# Side-chain replacements in a minibinder against a Spo0A C-terminal domain protein

The target was the sporulation initiation factor Spo0A C-terminal domain-containing protein from Erysipelotrichales.

Target sequence: MMDTLTKELYEEVTNLLHDMGTPAHIKGHYYLSSAILEVYDHPELLKNMMNGLYATIAEAYDTTPSCVERSIRNAVEATLDRGDVDFLYSVFRNTISKNKGKPTNREFIMMVVDVLRVRHM

Starting binder: MDEEERRRGEFDPEFYEKLVRAYEDLKEGKLGPEEAIALAEEAKRGIQEGYPRAPLQFFVWTKLRRLLEELEQ

Folding the sequences together gives this model.
Amino acid sequence: MMDTLTKELYEEVTNLLHDMGTPAHIKGHYYLSSAILEVYDHPELLKNMMNGLYATIAEAYDTTPSCVERSIRNAVEATLDRGDVDFLYSVFRNTISKNKGKPTNREFIMMVVDVLRVRHM
Amino acid sequence: MDEEERRRGEFDPEFYEKLVRAYEDLKEGKLGPEEAIALAEEAKRGIQEGYPRAPLQFFVWTKLRRLLEELEQ
Repeated sequence: MMDTLTKELYEEVTNLLHDMGTPAHIKGHYYLSSAILEVYDHPELLKNMMNGLYATIAEAYDTTPSCVERSIRNAVEATLDRGDVDFLYSVFRNTISKNKGKPTNREFIMMVVDVLRVRHM
Repeated sequence: MDEEERRRGEFDPEFYEKLVRAYEDLKEGKLGPEEAIALAEEAKRGIQEGYPRAPLQFFVWTKLRRLLEELEQ
């Protein structure tokens, strides 16, 4: 029961990141996937990125919260630089402004989690 | 070499199932926390080795770890 739902969410996150253009061969992809999964269950972690979300990921991957933050930022930037603009707008439904610049890690993770939650309603 | 290729492309499915069962048994009071703690530490080693499915193992690991923290109260 937990196993089936866990695998389905993981696959959905992986497929969504791939469709958005997130590079699959960088550490930021793994950290970003882990962050989205964790925030899906525990959205309160968005209020404490460095000492909560990143620290938890850093412990599991034997690295530092600063390294996690930088790696995720690189993945987010690569997604926005490589991604299909029309597809990104279809996923985020205008929560990203074309003129504002790149979202923060928090904003990107929150938007992906929101998309996933709507799909599961 | 199908088994080597499978290991490179995904983490150990037998260990993953063991981790999920440990979470469920611990939640139901059928497993002592000492065995669950040992499995959680082993899970971190698999995540750190960089298997392609590390985020899936991470996701189960965080659930198990949170449950263990709750039981310590």

Every structure and outcome here came from a computational prediction, and none was measured in a lab.

## Helices 3 and 4 of the binder

The first step, Lys44→Arg + Trp61→Asn, made the starting design far less likely to bind, by the model. Lys44 in helix 3 had formed a salt bridge with target Glu59, and Trp61 in helix 4 had covered target Thr56, Glu59 and Ala60. The variant could not be placed reliably on the target. Since arginine kept the charge, losing the broad indole ring seemed the likelier cause, but the replacements were not tested separately.

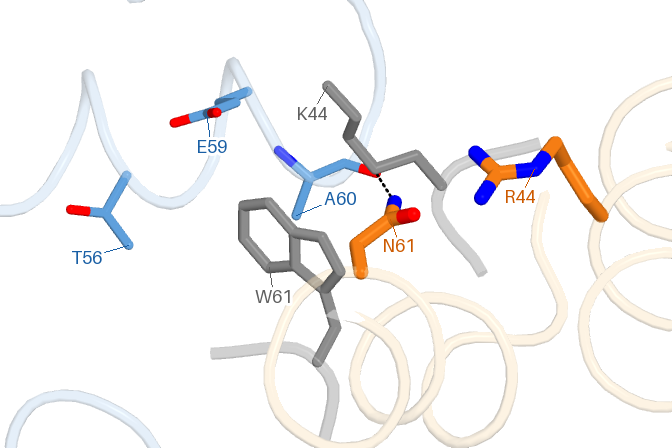
Lys44→Arg + Trp61→Asn, with old side chains in gray, new ones in orange, and target Thr56, Glu59 and Ala60 in blue. The close-ups each come from a single predicted structure, whose polar contacts are dashed; the text follows the consensus of the predictions, so the two can differ.

Ile47→Asp + Phe59→Ser, also made on the starting design, gave a large predicted loss. Ile47 had rested against target Ala60 and Tyr61, and Phe59 against target Thr6, Leu9, Leu37 and Asp41. Again no dependable binding arrangement emerged, probably because small polar groups had replaced hydrophobic surface on both helices.

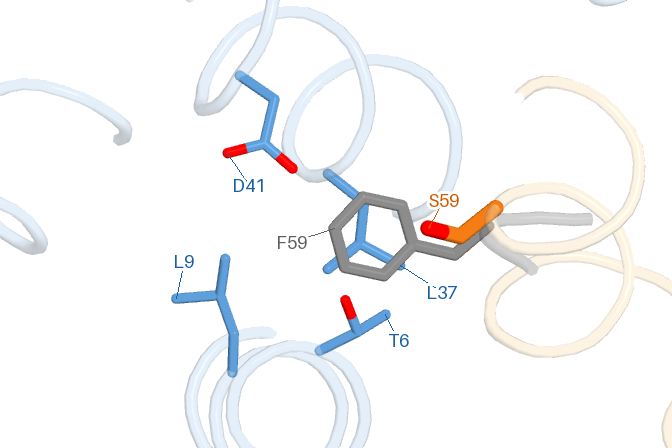
Phe59→Ser beside target Thr6, Leu9, Leu37 and Asp41.

With Phe59→Met alone, predicted binding improved. Methionine kept the contacts with target Thr6 and Leu37 and gave up those with Leu9 and Asp41. A flexible hydrophobic chain may have fitted here more easily than a rigid ring, even while touching less. This variant became the template, the best design so far and the base for further steps.

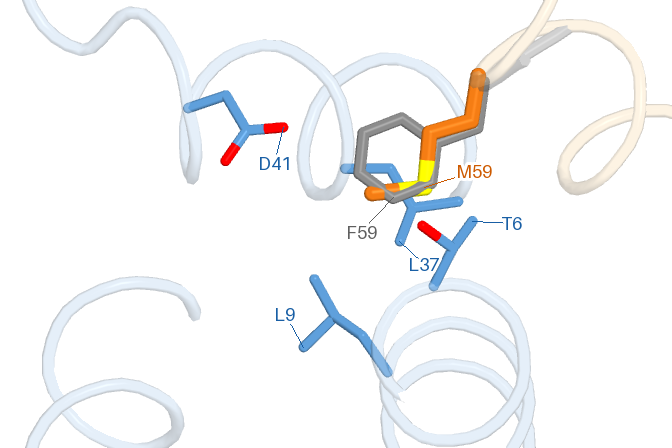
Phe59→Met with target Thr6, Leu9, Leu37 and Asp41.

## Around target Tyr10, Glu38 and Ala60

Leu56→Ser + Thr62→Tyr, both in helix 4, made the modelled interaction much weaker. Leu56 had lain against target Thr6, Lys7 and Tyr10, whereas serine reached only Tyr10. Tyr62 touched target Glu38, His42 and Thr56 but lacked threonine's hydrogen bond to Glu38. Binder Lys44 and Glu17 also lost their salt bridges, while binder Tyr51 gained contacts with target His29 and Tyr30, suggesting that the binder had shifted.

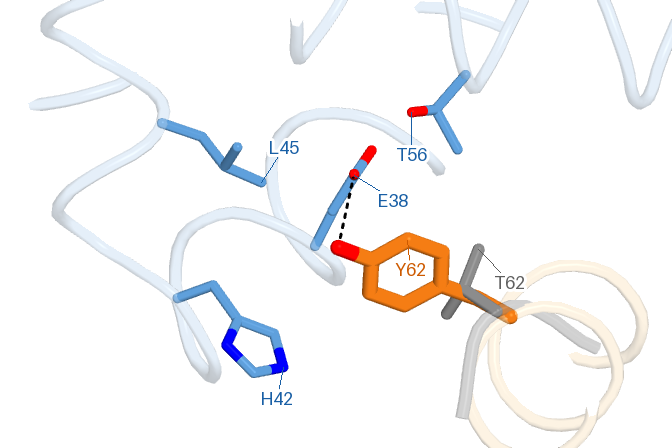
Thr62→Tyr among target Glu38, His42, Leu45 and Thr56.

The next step, Glu17→Lys + Pro55→Val, reduced predicted binding. Glu17 in helix 2 had sat near the like charge of target Asp3 but also formed a salt bridge with target Lys7, and lysine found no lasting partner. Val55, early in helix 4, kept proline's contacts with target Tyr10, Tyr30 and Ser33, although binder Ala54 came away from target Tyr61. Either replacement could have been responsible.

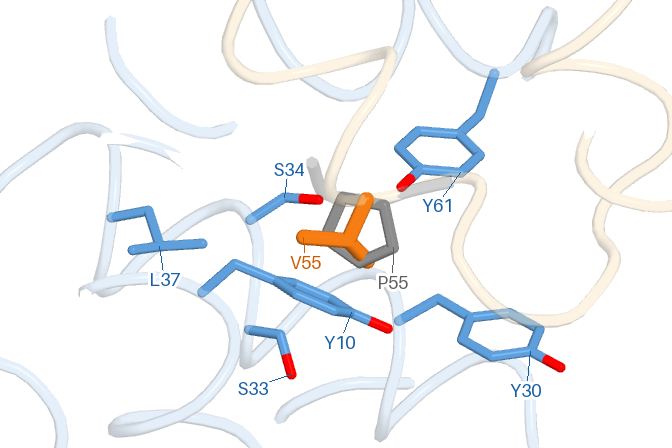
Pro55→Val with nearby target residues, including Tyr10, Tyr30, Ser33 and Tyr61.

A variant with only Thr62→Lys was predicted to bind more weakly than the template. A positive charge beside target Glu38 might have been expected to help, but no salt bridge formed. Lysine lay against Glu38 and hydrogen-bonded to target Thr56 instead, which suggested that the short side chain's bond to Glu38 was worth more.

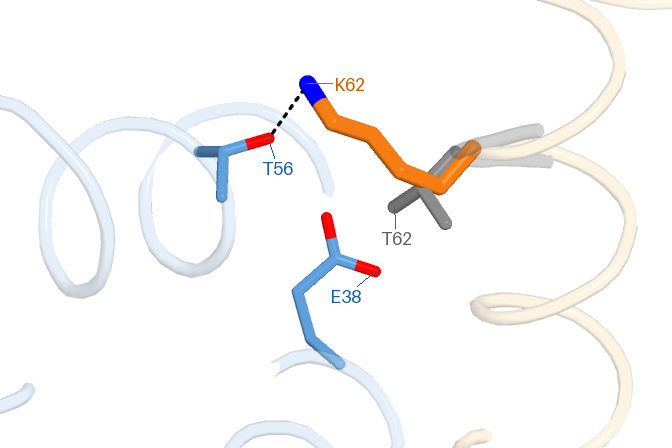
Thr62→Lys next to target Glu38 and Thr56.

Glu17→Asp + Trp61→Phe brought a predicted loss. The shorter Asp17 stayed near the negative charge of target Asp3 without the compensating salt bridge to Lys7. Phe61 touched target Ala60 but, unlike tryptophan, missed Glu59. Both replacements preserved the type of chemistry while shortening its reach, which may have explained the result.

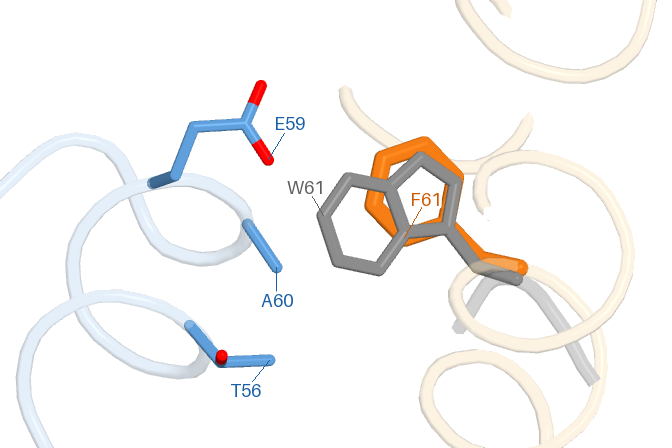
Trp61→Phe facing target Thr56, Glu59 and Ala60.

## The binder's loop and the length of helix 4

Pro52→Met, in the loop before helix 4, left the binder less likely to bind, by the model. Proline had only grazed target Tyr10 and Tyr30, and Met52 actually gained a backbone hydrogen bond to Tyr10. The contacts did not explain this outcome.

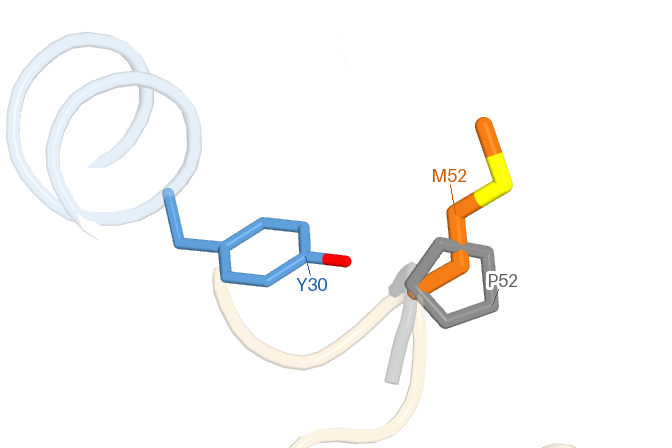
Pro52→Met near target Tyr30.

The modelled interaction also got weaker with Arg66→Lys. Farther along helix 4, arginine had formed a salt bridge with target Glu38 while resting against and hydrogen-bonding to target His42. Lysine merely brushed His42. Charge alone was apparently insufficient, perhaps because engaging both partners took arginine's long, forked side chain.

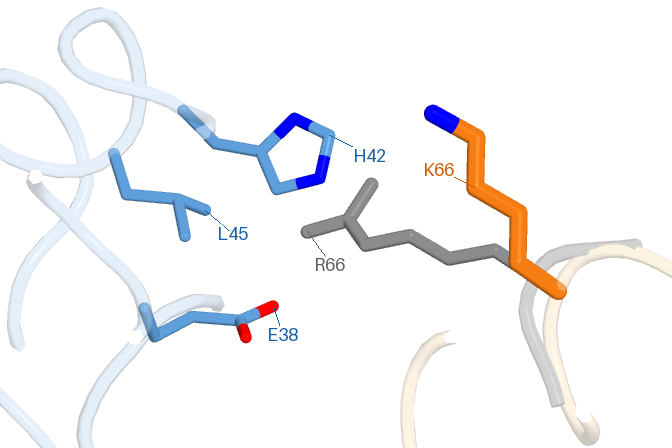
Arg66→Lys with target Glu38, His42 and Leu45.

Predicted binding was reduced by Leu56→Phe. Although larger, phenylalanine kept only the contact with target Tyr10 and lost Thr6 and Lys7. The salt bridges from binder Glu17 to target Lys7 and from binder Lys44 to target Glu59 went too. The earlier variant containing Ser56 had shown these same losses, so leucine's branched shape seemed to matter for seating the binder.

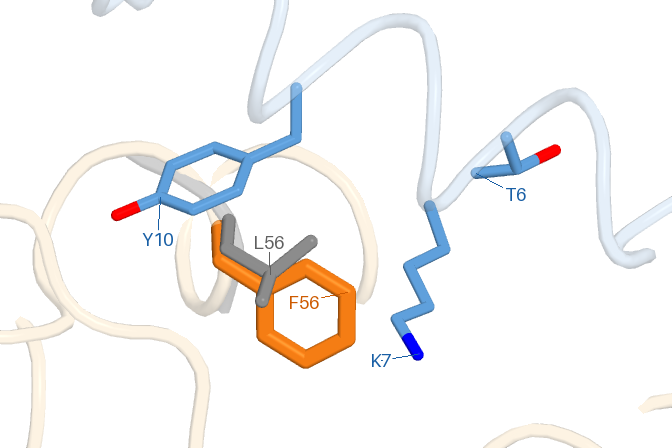
Leu56→Phe beside target Thr6, Lys7 and Tyr10.

Met59→Leu left predicted binding essentially unchanged, and the template kept methionine. Leucine touched the same target residues, Thr6 and Leu37, consistent with a site suited to a medium-sized, nonaromatic hydrophobic side chain.

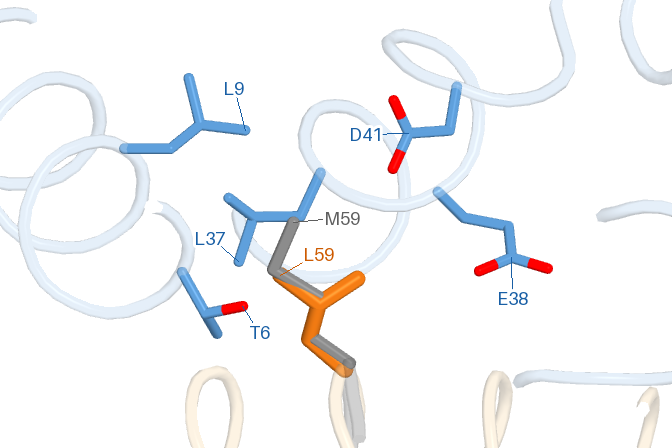
Met59→Leu among target Thr6, Leu9, Leu37, Glu38 and Asp41.

Ile47→Leu + Pro55→Ser produced a large predicted loss. Leu47 still met target Ala60 and Tyr61. Ser55 hydrogen-bonded to target Ser33 and touched Ser34, but left the rings of target Tyr10 and Tyr30, which are good partners for proline. In helix 3, Lys44 lost its salt bridge and Gln48 its hydrogen bond to the backbone of target Ala60. Lost aromatic packing, a nudge to helix 3, or both could have been the cause.

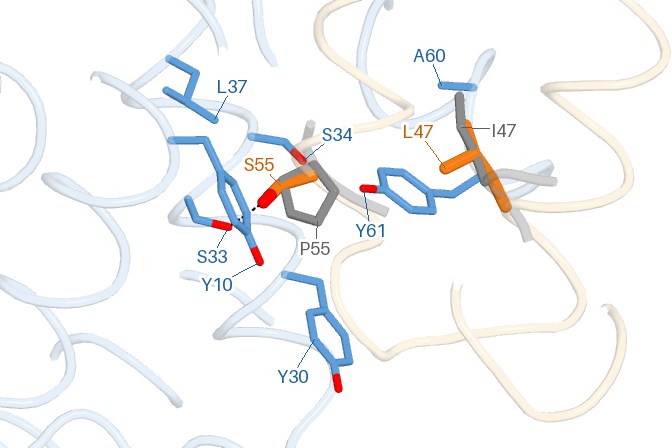
Ile47→Leu + Pro55→Ser with target residues including Tyr10, Tyr30, Ser33, Ala60 and Tyr61.

With Pro52→Glu + Gln57→Met, the binder was predicted to bind more tightly, and both replacements joined Met59 in the template. Glu52 skimmed target Tyr10 and Tyr30 as proline had, and position 57 made no persistent target contact before or after. Binder Glu17 even lost its salt bridge to target Lys7. The contacts offered no explanation, though an effect on the binder's own fold was possible.

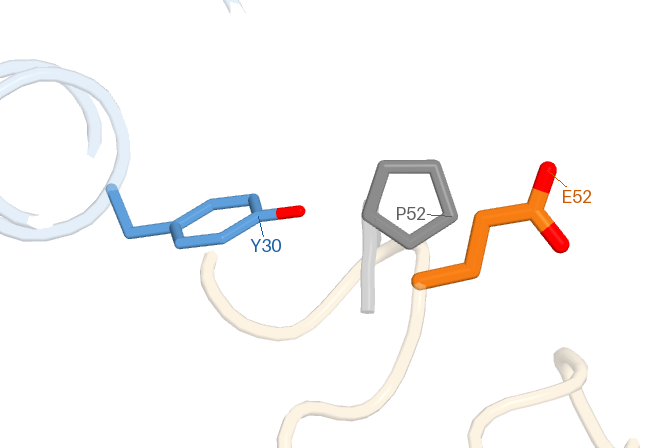
Pro52→Glu near target Tyr30.

## The target's N-terminal helix and the Glu38 patch

Arg53→Glu + Thr62→Ser strengthened the modelled interaction, and the pair was carried into the template. In the loop, Arg53 had leaned on target Tyr10, which Glu53 hardly reached. Ser62 kept the hydrogen bond to target Glu38 without threonine's packing. Binder Glu52 gained a backbone hydrogen bond to target Tyr10 and binder Glu17 regained its bridge to target Lys7, again close to Asp3, while binder Val20 left target Met2. The binder may have settled into a better position, but neither replacement could be credited alone.

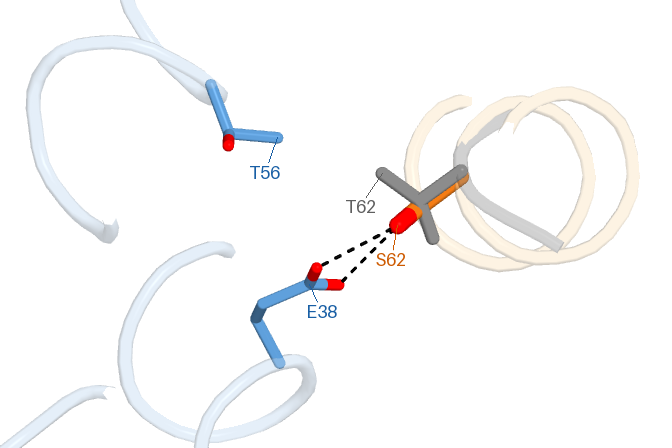
Thr62→Ser next to target Glu38 and Thr56.

Tyr23→Ser, in helix 2, was a predicted loss against this template. Tyrosine had lain against target Met2, whereas serine made only glancing contact with Asp3. Binder Tyr16 also lost its hydrogen bond to target Asp3, and binder Glu17 its salt bridge to Lys7. The large ring probably helped hold helix 2 against the start of the target chain.

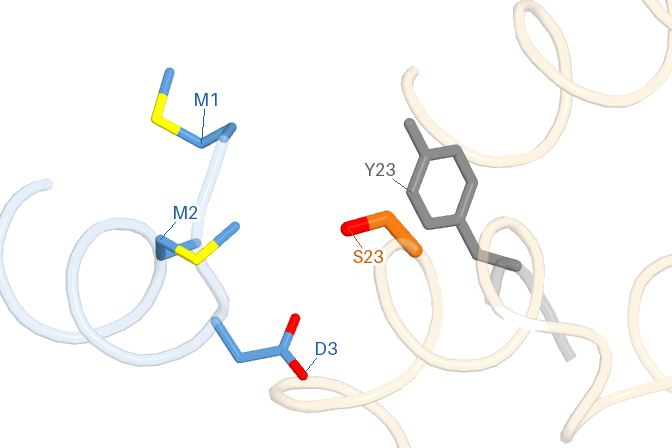
Tyr23→Ser beside target Met1, Met2 and Asp3.

After Ser62→Arg + Arg66→Thr, predicted binding was greatly reduced. Arg62 took over the salt bridge to target Glu38, but serine's hydrogen bond was gone and Thr66 made no stable contact, abandoning target His42. Binder Tyr16 and Glu17 lost contacts with target Lys7 as well. Moving the arginine by one helical turn apparently could not reproduce the original network.

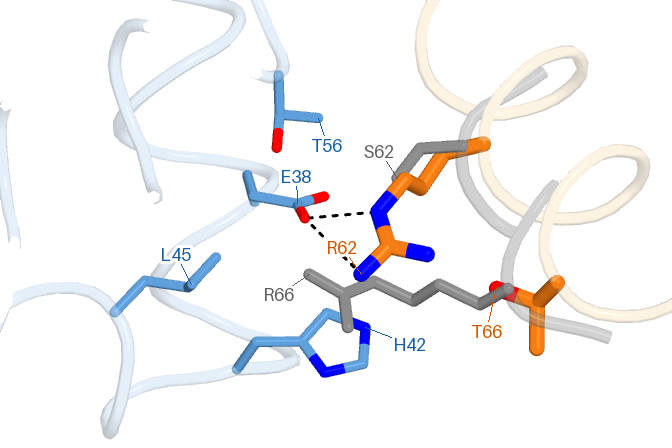
Ser62→Arg + Arg66→Thr with target Glu38, His42, Leu45 and Thr56.

## The whole interface

The best design carried Pro52→Glu + Arg53→Glu + Gln57→Met + Phe59→Met + Thr62→Ser. By the model, it was far more likely to bind than the starting design, and its interface was predicted with confidence.

Final binder: MDEEERRRGEFDPEFYEKLVRAYEDLKEGKLGPEEAIALAEEAKRGIQEGYEEAPLMFMVWSKLRRLLEELEQ

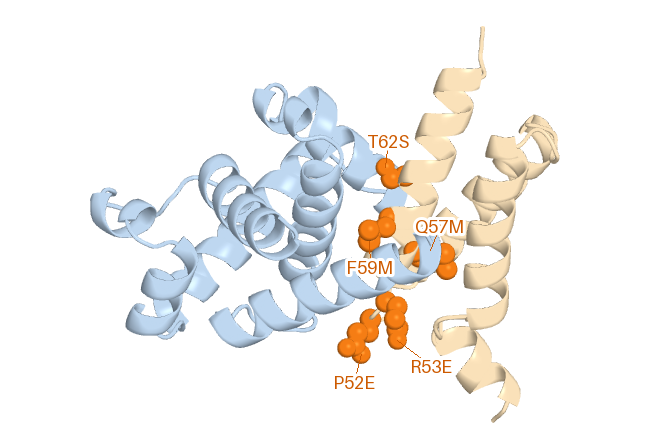
The final complex, with the target in pale blue, the binder in pale orange and the side chains that differ from the start as orange spheres.

The predictions favored a closely fitted hydrophobic face on binder helix 4: proline at 55 against target Tyr10 and Tyr30, leucine at 56 against target Thr6, Lys7 and Tyr10, and methionine or leucine at 59 against target Thr6 and Leu37. Binder Ile47, Phe58 and Trp61 covered the area around target Ala60. Phe58 was never replaced, and the evidence for positions 47, 55 and 61 came only from paired replacements.

Around that face, the predictions favored a small hydroxyl side chain at binder position 62 for target Glu38, arginine at 66 for target Glu38 and His42, and tyrosine at 23 for target Met2. The best design also kept salt bridges from Lys44 to target Glu59 and from Glu17 to target Lys7. The choices to avoid were phenylalanine at 56 or 59, methionine at 52, long or bulky side chains at 62, shorter ones at 66, and small polar residues in place of the hydrophobic contacts.